# Shaping an antibody against a QacR-like regulator from Pelotomaculum

Target sequence: MFLYLEEQTFTEWWEQLDKIFSHCESVTEKLYAYGDFISGIERPLNSAEREFIGKVGTDSEAGKKFVAIVNKSFENIKKFISEGIASGECRNENLFELSFIISCFYSGLSRYSSYMMDKEASKVLYRKATTLLLHGISPRSGT

Starting antibody Fv: VH: EVQLEESGGGLVTPGGSLRLSCAASGYTSDDDYLSWVRQTPEKRLEWVAFIYPDVNLASYPDTVKGRFTISRDDAKNTLYLQMSSLQSEDTAMYYCTRKTKGKYMYWGRGTTLTVSS VL: QAVVTQESALTTSPGETVTLTCRSSTGAVAPGNTVNWVQEKPDHLFTGLIGATNKRFAGVPVRFSGSLIGGKAALTITGAQTEDEAIYFCALRSNFTIVFGGGTKLTVL

A model of the two together, with the target as the first chain:
Amino acid sequence: MFLYLEEQTFTEWWEQLDKIFSHCESVTEKLYAYGDFISGIERPLNSAEREFIGKVGTDSEAGKKFVAIVNKSFENIKKFISEGIASGECRNENLFELSFIISCFYSGLSRYSSYMMDKEASKVLYRKATTLLLHGISPRSGT
Amino acid sequence: EVQLEESGGGLVTPGGSLRLSCAASGYTSDDDYLSWVRQTPEKRLEWVAFIYPDVNLASYPDTVKGRFTISRDDAKNTLYLQMSSLQSEDTAMYYCTRKTKGKYMYWGRGTTLTVSS
Amino acid sequence: QAVVTQESALTTSPGETVTLTCRSSTGAVAPGNTVNWVQEKPDHLFTGLIGATNKRFAGVPVRFSGSLIGGKAALTITGAQTEDEAIYFCALRSNFTIVFGGGTKLTVL
Repeated sequence: MFLYLEEQTFTEWWEQLDKIFSHCESVTEKLYAYGDFISGIERPLNSAEREFIGKVGTDSEAGKKFVAIVNKSFENIKKFISEGIASGECRNENLFELSFIISCFYSGLSRYSSYMMDKEASKVLYRKATTLLLHGISPRSGT
Repeated sequence: EVQLEESGGGLVTPGGSLRLSCAASGYTSDDDYLSWVRQTPEKRLEWVAFIYPDVNLASYPDTVKGRFTISRDDAKNTLYLQMSSLQSEDTAMYYCTRKTKGKYMYWGRGTTLTVSS
Repeated sequence: QAVVTQESALTTSPGETVTLTCRSSTGAVAPGNTVNWVQEKPDHLFTGLIGATNKRFAGVPVRFSGSLIGGKAALTITGAQTEDEAIYFCALRSNFTIVFGGGTKLTVL
């Protein structure tokens, strides 16, 4: 039950994100759209997700399937970050490390913003956070 | 081929409210990117709102944020702009735009809003 | 907020190549700050030409092209035609915002 619902949720989210991204003109815009999307997510399975992993562990058959579901979302982030490296929007760095840091950045925002602020304030926070991220990952001006 | 027609413009006093509509004819999709752009009497273009194929992804400049709301009804192929707390600076010709998945970019012919006492 | 600057007016002749530029006050136009180009003809007839800096919208004549030149966005009309006489606006897209330039009046004599 939990793994089926979790997989369906991530699949639906990325289907919506693909529609949105098809209209984005840059990876910079994709990051802003991603932040806005994440700020608006209802997370009914979030607490159940942590409890599930705590019970089954990551090495079980069920735990491995859960990790595979979450990893698919990470691969989607890695894909559009690689586009940003190719376009020159992102520094040419270790793709895995850069994408992992970016994934954790939005996950951390999602975890705490839902408890600490309302939806409108959260949306403003995510846009500011995306601006800070872009300043940290973009090439410096000049040569 | 898509044709866009704005309606609902008119004369409003400061502080008033008005809703603009943009009807689309021809083949459209709920995957389309929709926006409102205005041209002021000084002939300057200003972005007013856009909405992706997800109601959570609407965006507004600070000049209209909190006063204007963009929305879409894909069953009726209609885009809306709900405007409140109107100011003289909102006087303009308002255009809707539609960008399709096939990368066509359509503009309407516009509807005029005048905010005057 | 960025101020987007365009030439106020340019004149060309049929068959010539002409380039319009679009400059941002915040610095060089970069891949993450894409530019759109829009044409206005008399009686408020607006036509979208270019998105994502260099991608023609479907149905737009191939004589229109977009590029980055020297930190500015550029619209190039290769083989200008008399019907290309119009006002051309660029729009800088960045940070979920869009800022338009003042427009360039192109005259084709």

The target is a Pelotomaculum protein containing a QacR transcription regulator C-terminal domain. The site is mostly helical, with a short loop around its Glu25. The antibody's heavy chain meets the target's Lys19, Ile20 and His23, while the light chain faces Glu25, Glu29 and Tyr32. Numbering runs sequentially along each chain.

Every structure and binding effect here comes from a computer's assessment of a predicted interface, with nothing measured. Each design modifies the template, meaning the best design so far, and is judged against it.

## The light chain around the target's Glu25

Swapping light-chain Thr34 to Met, in CDR-L1, is predicted to be strongly deleterious. The threonine rests against the target's Glu25 and hydrogen-bonds to it. With methionine, no reliable binding pose emerges. The longer side chain has no hydroxyl to offer a carboxylate, which may be the problem.

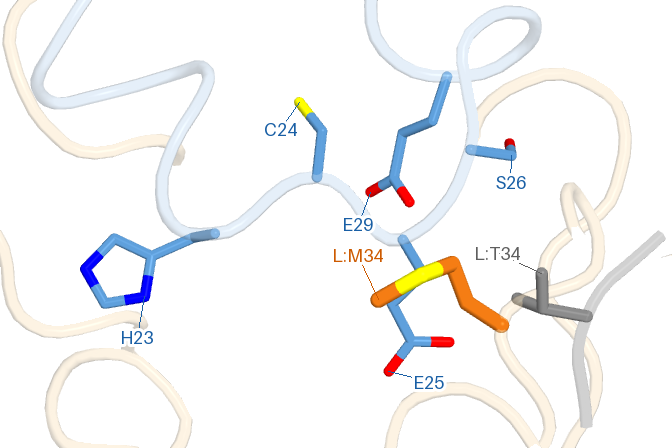
Light-chain Thr34 to Met, overlaid on the template pose near the target's Glu25 and Ser26, with the old side chain gray, the new one orange and target residues blue. In every panel, a dashed line is a polar contact in that particular model; the description keeps to bonds found in a majority of the models.

Light-chain Thr34 to Leu, paired with light-chain Ala52 to Arg in CDR-L2, is computed to be highly unfavorable. Ala52 also lies against the target's Glu25, bonding to it through the backbone, and the altered antibody cannot be placed with confidence. Arginine might seem a natural partner for glutamate, but it is bulky, and leucine again removes the hydroxyl. Either swap could be responsible.

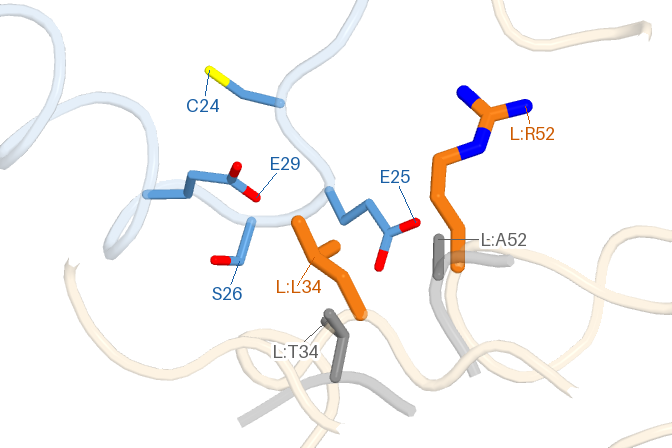
Light-chain Thr34 to Leu and Ala52 to Arg, overlaid on the template pose by the target's Glu25, Ser26 and Glu29.

A large deleterious effect is predicted for light-chain Arg93 to Ala. This CDR-L3 arginine lies along the target's Glu25 and forms salt bridges with both it and Glu29. Alanine has neither the reach nor the charge, a likely reason the pose becomes uncertain. The starting antibody remains the template.

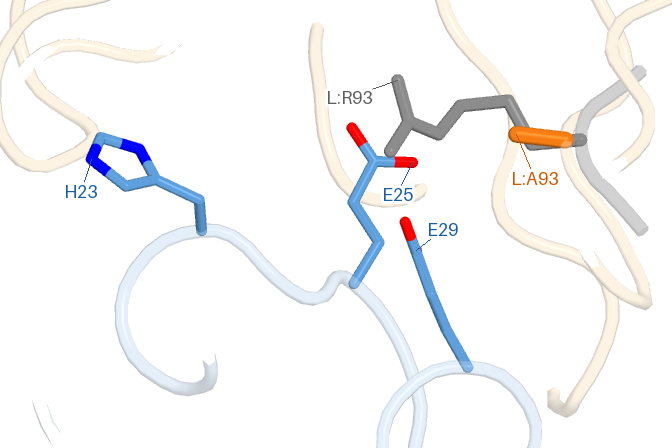
Light-chain Arg93 to Ala, overlaid on the template pose with the target's His23, Glu25 and Glu29.

## CDR-H2 and the target's Ile20

The next design combines heavy-chain Tyr52 to Trp with light-chain Gly51 to Leu, and is computed to be favorable. Tryptophan keeps the tyrosine's contacts with the target's Ile20, His23 and Cys24, but gives up its hydrogen bond to Glu29. Light-chain position 51, in the framework, only grazes the target's Glu25 before and after.

Nearby, heavy-chain Asp54 trades contact with the target's Ile20 for a salt bridge to Lys19, and heavy-chain Val55 reaches the target's Gln16. Heavy-chain Asn56 loses a backbone bond to the target's Lys123, and heavy-chain Leu57 leaves Ile20. A broader ring may suit this partly hydrophobic patch, though neither swap is tested alone. Both enter the template.

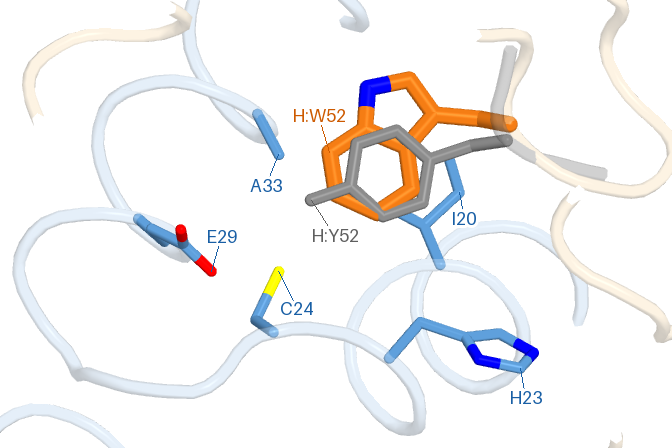
Heavy-chain Tyr52 to Trp among the target's Ile20, His23, Cys24, Glu29 and Ala33.

Heavy-chain Val55 to Leu is predicted to be deleterious. Valine nestles against the target's Gln16 and Ile20, whereas leucine makes no lasting contact. Neighbors suffer too: heavy-chain Asp54 no longer lies against the target's Lys19, and heavy-chain Leu57 loses the target's Phe37. Both side chains are hydrophobic, so valine's compact shape probably matters, and it stays.

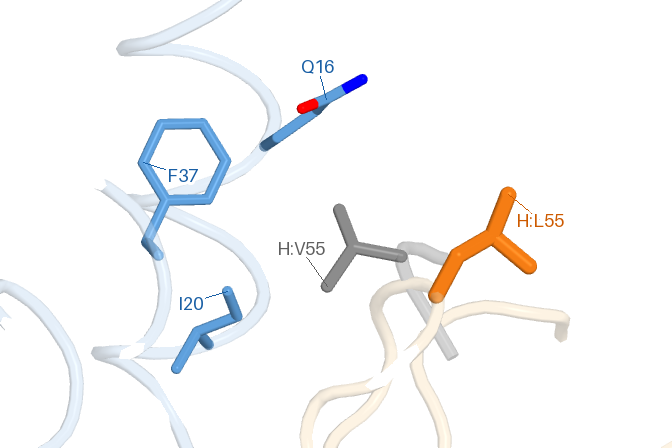
Heavy-chain Val55 to Leu beside the target's Gln16, Ile20 and Phe37.

## Light-chain loops from Glu25 to Asp36 of the target

Changing light-chain Asn36 to Ser, in CDR-L1, is computed to be strongly unfavorable. Asparagine hydrogen-bonds to the target's Glu25, while serine, perhaps too short, holds no consistent contact. Heavy-chain Lys99 gains a salt bridge to that glutamate, but this does not rescue the design, and heavy-chain contacts with the target's Gln16 and Lys19 also slip.

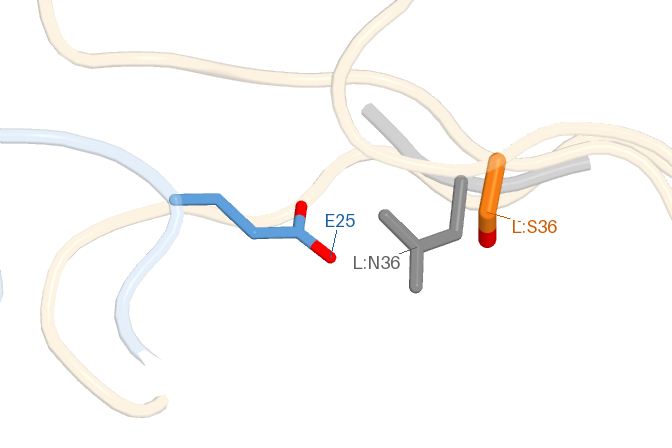
Light-chain Asn36 to Ser next to the target's Glu25.

Light-chain Asn95 to Tyr, in CDR-L3, is predicted to be beneficial. Asparagine touches and hydrogen-bonds to the target's Tyr32. The new ring spreads across the target's Glu29, Tyr32, Ala33 and Asp36, and the hydrogen bond now goes to Asp36. A broad face with a polar tip appears well matched to this mixed helical surface.

Elsewhere, heavy-chain Asp30 and Lys99 gain salt bridges to the target's Lys19 and Glu25, respectively, and the backbone of light-chain Gly32 bonds to the target's Ser26. CDR-H2 gives up contacts with the target's Gln16, Phe37 and Lys123. This design becomes the template.

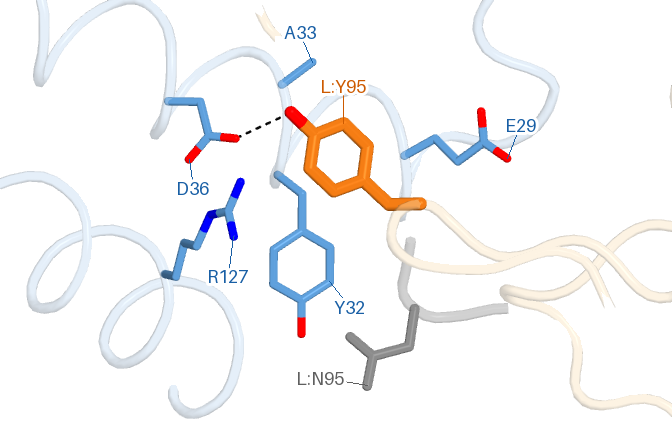
Light-chain Asn95 to Tyr, with the old antibody overlaid on the new pose, by the target's Glu29, Tyr32, Ala33 and Asp36.

Together, light-chain Leu51 to Pro and Ala52 to Ile are computed to be very unfavorable. Leu51 only skims the target's Glu25, but Ala52 sits against it and supplies a backbone hydrogen bond. No dependable pose remains. Proline could distort that backbone, or isoleucine could crowd the glutamate, and the pairing cannot tell us which.

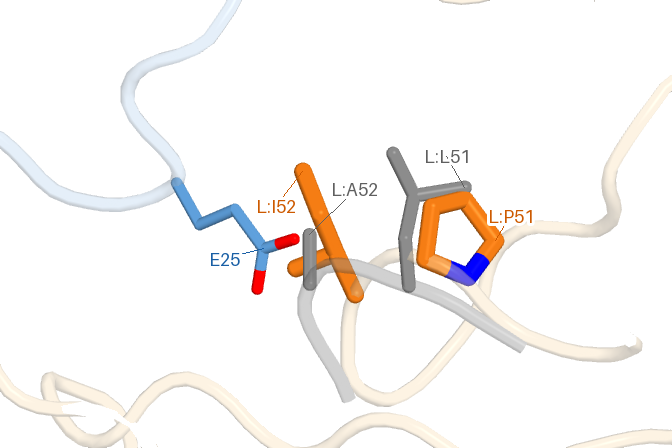
Light-chain Leu51 to Pro and Ala52 to Ile, overlaid on the template pose at the target's Glu25.

## The heavy chain at the target's Lys19 and His23

For heavy-chain Asp31 to Leu in CDR-H1 plus heavy-chain Asp54 to Met in CDR-H2, the predicted effect is severely deleterious. Both aspartates form salt bridges with the target's Lys19. Leucine still touches that lysine and keeps the backbone bond to the target's His23, while methionine turns to the target's Ile20. Neither carries a charge, and the bridge from heavy-chain Asp30 disappears too. New heavy-chain contacts with the target's Ala33 seem poor compensation for the lost charge pairing.

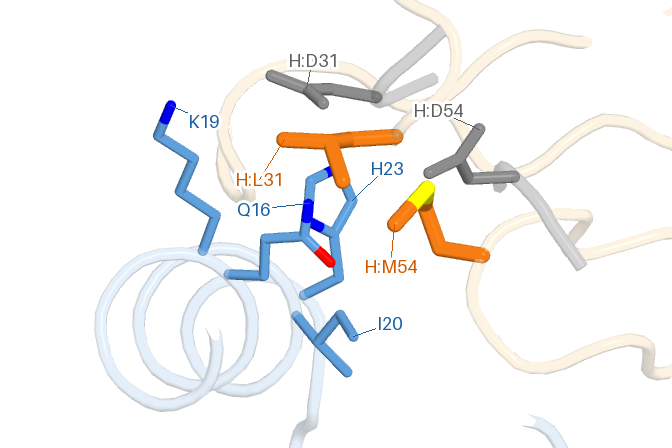
Heavy-chain Asp31 to Leu and Asp54 to Met, with the old antibody overlaid on the new pose, near the target's Lys19, Ile20 and His23.

Heavy-chain Pro53 to Ser is computed to be highly unfavorable. This CDR-H2 proline fits against the target's Lys19 and His23, but serine only brushes the histidine. Heavy-chain Asp32 and Asp54 pick up hydrogen bonds to His23, while heavy-chain Asp30 loses its bridge to Lys19 and heavy-chain Asp31 loses contacts with both target residues. The proline ring may provide a nonpolar surface while holding the loop in shape.

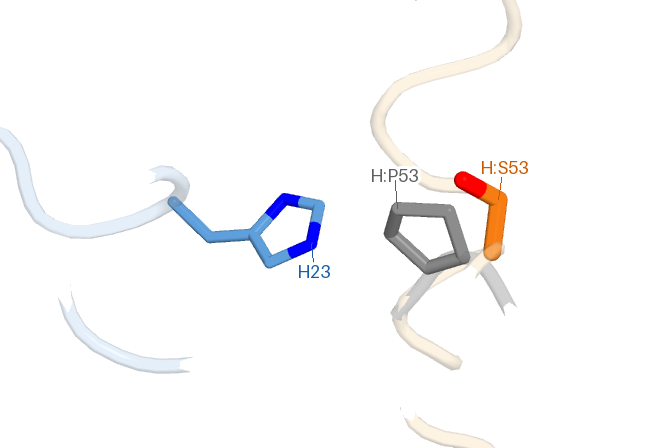
Heavy-chain Pro53 to Ser, with the old antibody overlaid on the new pose, beside the target's His23.

## Along the target's two helices

Combining heavy-chain Asp32 to Glu with light-chain Tyr95 to Leu is predicted to be strongly deleterious. Asp32, in CDR-H1, is at the fringe of the target's His23, whereas Tyr95 covers the target helix from Glu29 to Asp36. The modelled complex has no trustworthy pose. Losing the ring and its hydroxyl is a plausible cause, though the longer heavy-chain acid may contribute.

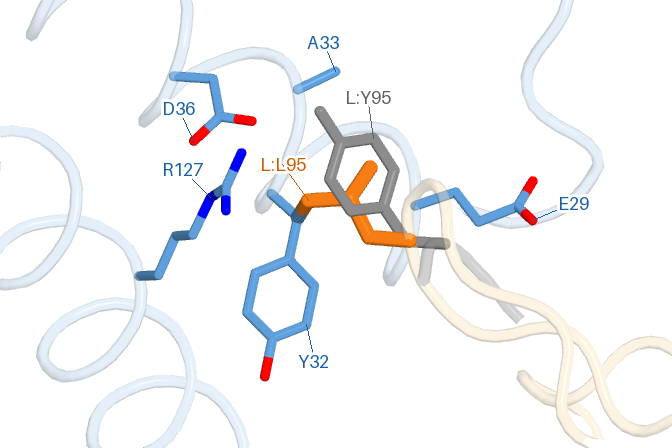
Light-chain Tyr95 to Leu facing the target's Glu29, Tyr32, Ala33 and Asp36.

Heavy-chain Leu57 to Lys, in CDR-H2, is predicted to be essentially neutral. Leucine leans on the target's Asp36, and lysine hydrogen-bonds to that residue's backbone without forming a salt bridge. One modest contact seems to replace another, and the template keeps leucine.

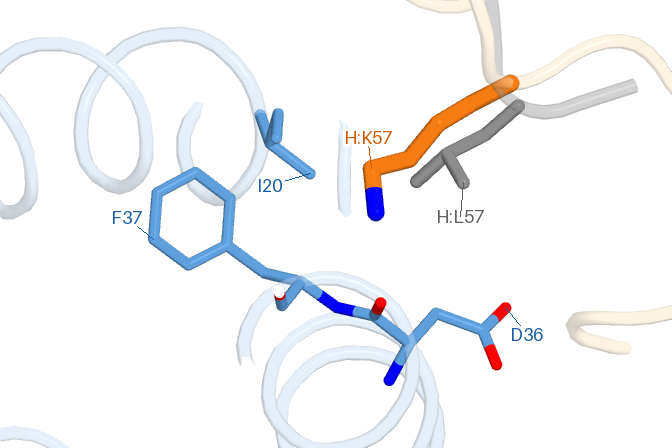
Heavy-chain Leu57 to Lys near the target's Ile20, Asp36 and Phe37.

With heavy-chain Pro53 to Asp, the design is computed to be very unfavorable. An acid near the target's Lys19 sounds attractive, yet aspartate, like serine, loses proline's fit against that lysine and scarcely reaches the target's His23. Distant contacts vanish as well, including the bridge from heavy-chain Lys101 to the target's Asp18 and the bond from light-chain Tyr95 to the target's Asp36. Both replacements suggest that proline helps seat the antibody.

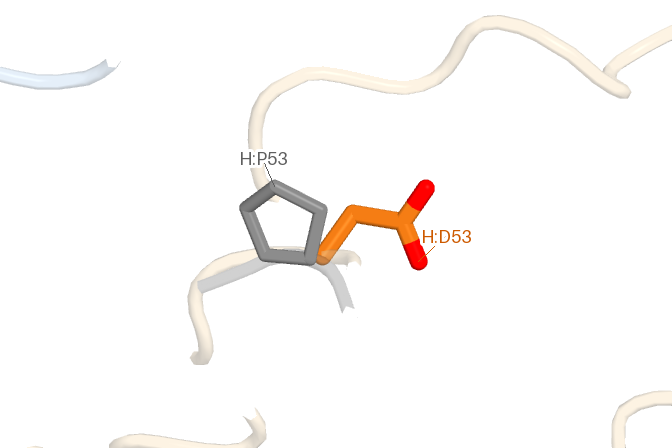
Heavy-chain Pro53 to Asp, with the old antibody overlaid on the new pose and no target residue near enough to draw.

Light-chain Arg93 to Tyr is predicted to be severely deleterious. In this template, arginine bridges the target's Glu25 and Glu29 and bonds to the backbone of its His23. Tyrosine leaves the pose unresolved, as alanine does. Since a large and a small replacement fare alike, positive charge is probably what counts.

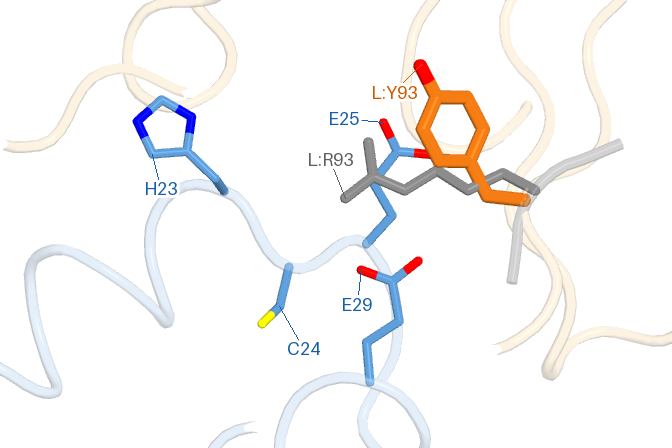
Light-chain Arg93 to Tyr, overlaid on the template pose with the target's His23, Cys24, Glu25 and Glu29.

## What the target asks of a binder

The best design carries heavy-chain Tyr52 to Trp, light-chain Gly51 to Leu and light-chain Asn95 to Tyr. Its interface is confidently modelled, and it is predicted to be far more favorable than the start.

Final antibody: VH: EVQLEESGGGLVTPGGSLRLSCAASGYTSDDDYLSWVRQTPEKRLEWVAFIWPDVNLASYPDTVKGRFTISRDDAKNTLYLQMSSLQSEDTAMYYCTRKTKGKYMYWGRGTTLTVSS VL: QAVVTQESALTTSPGETVTLTCRSSTGAVAPGNTVNWVQEKPDHLFTGLILATNKRFAGVPVRFSGSLIGGKAALTITGAQTEDEAIYFCALRSYFTIVFGGGTKLTVL

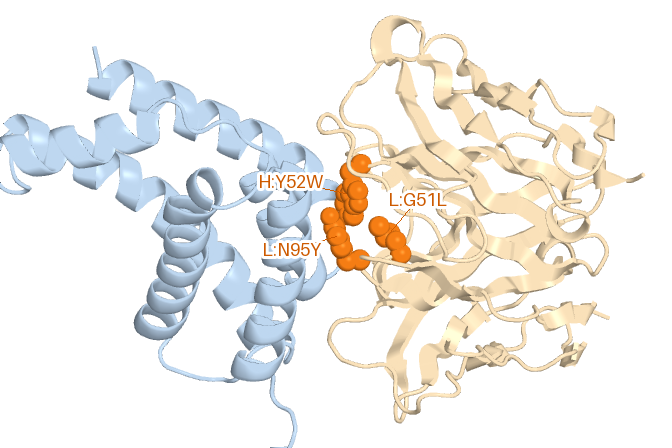
The whole final complex, with the target pale blue, the antibody pale orange and side chains that differ from the start as orange spheres.

The predictions favor a close polar setting for the target's Glu25: light-chain Thr34 and Asn36 as hydrogen-bond donors, a small light-chain Ala52, and light-chain Arg93 supplying charge to both Glu25 and Glu29. At the target's Lys19, they favor the acidic cluster of heavy-chain Asp30, Asp31 and Asp54, with heavy-chain Pro53 alongside.

Aromatic rings suit the neighboring surfaces in these models. Light-chain Tyr95 spans the target's Glu29 to Asp36, and heavy-chain Trp52 covers its Ile20, His23 and Cys24, although Trp52 shares its predicted gain with light-chain Leu51. Heavy-chain position 55 prefers valine to leucine, while heavy-chain position 57 accepts leucine or lysine.

The predictions argue against removing these complementary charges, shortening light-chain Asn36, putting a small polar residue in place of heavy-chain Pro53, or introducing bulky side chains at light-chain positions 34 and 52.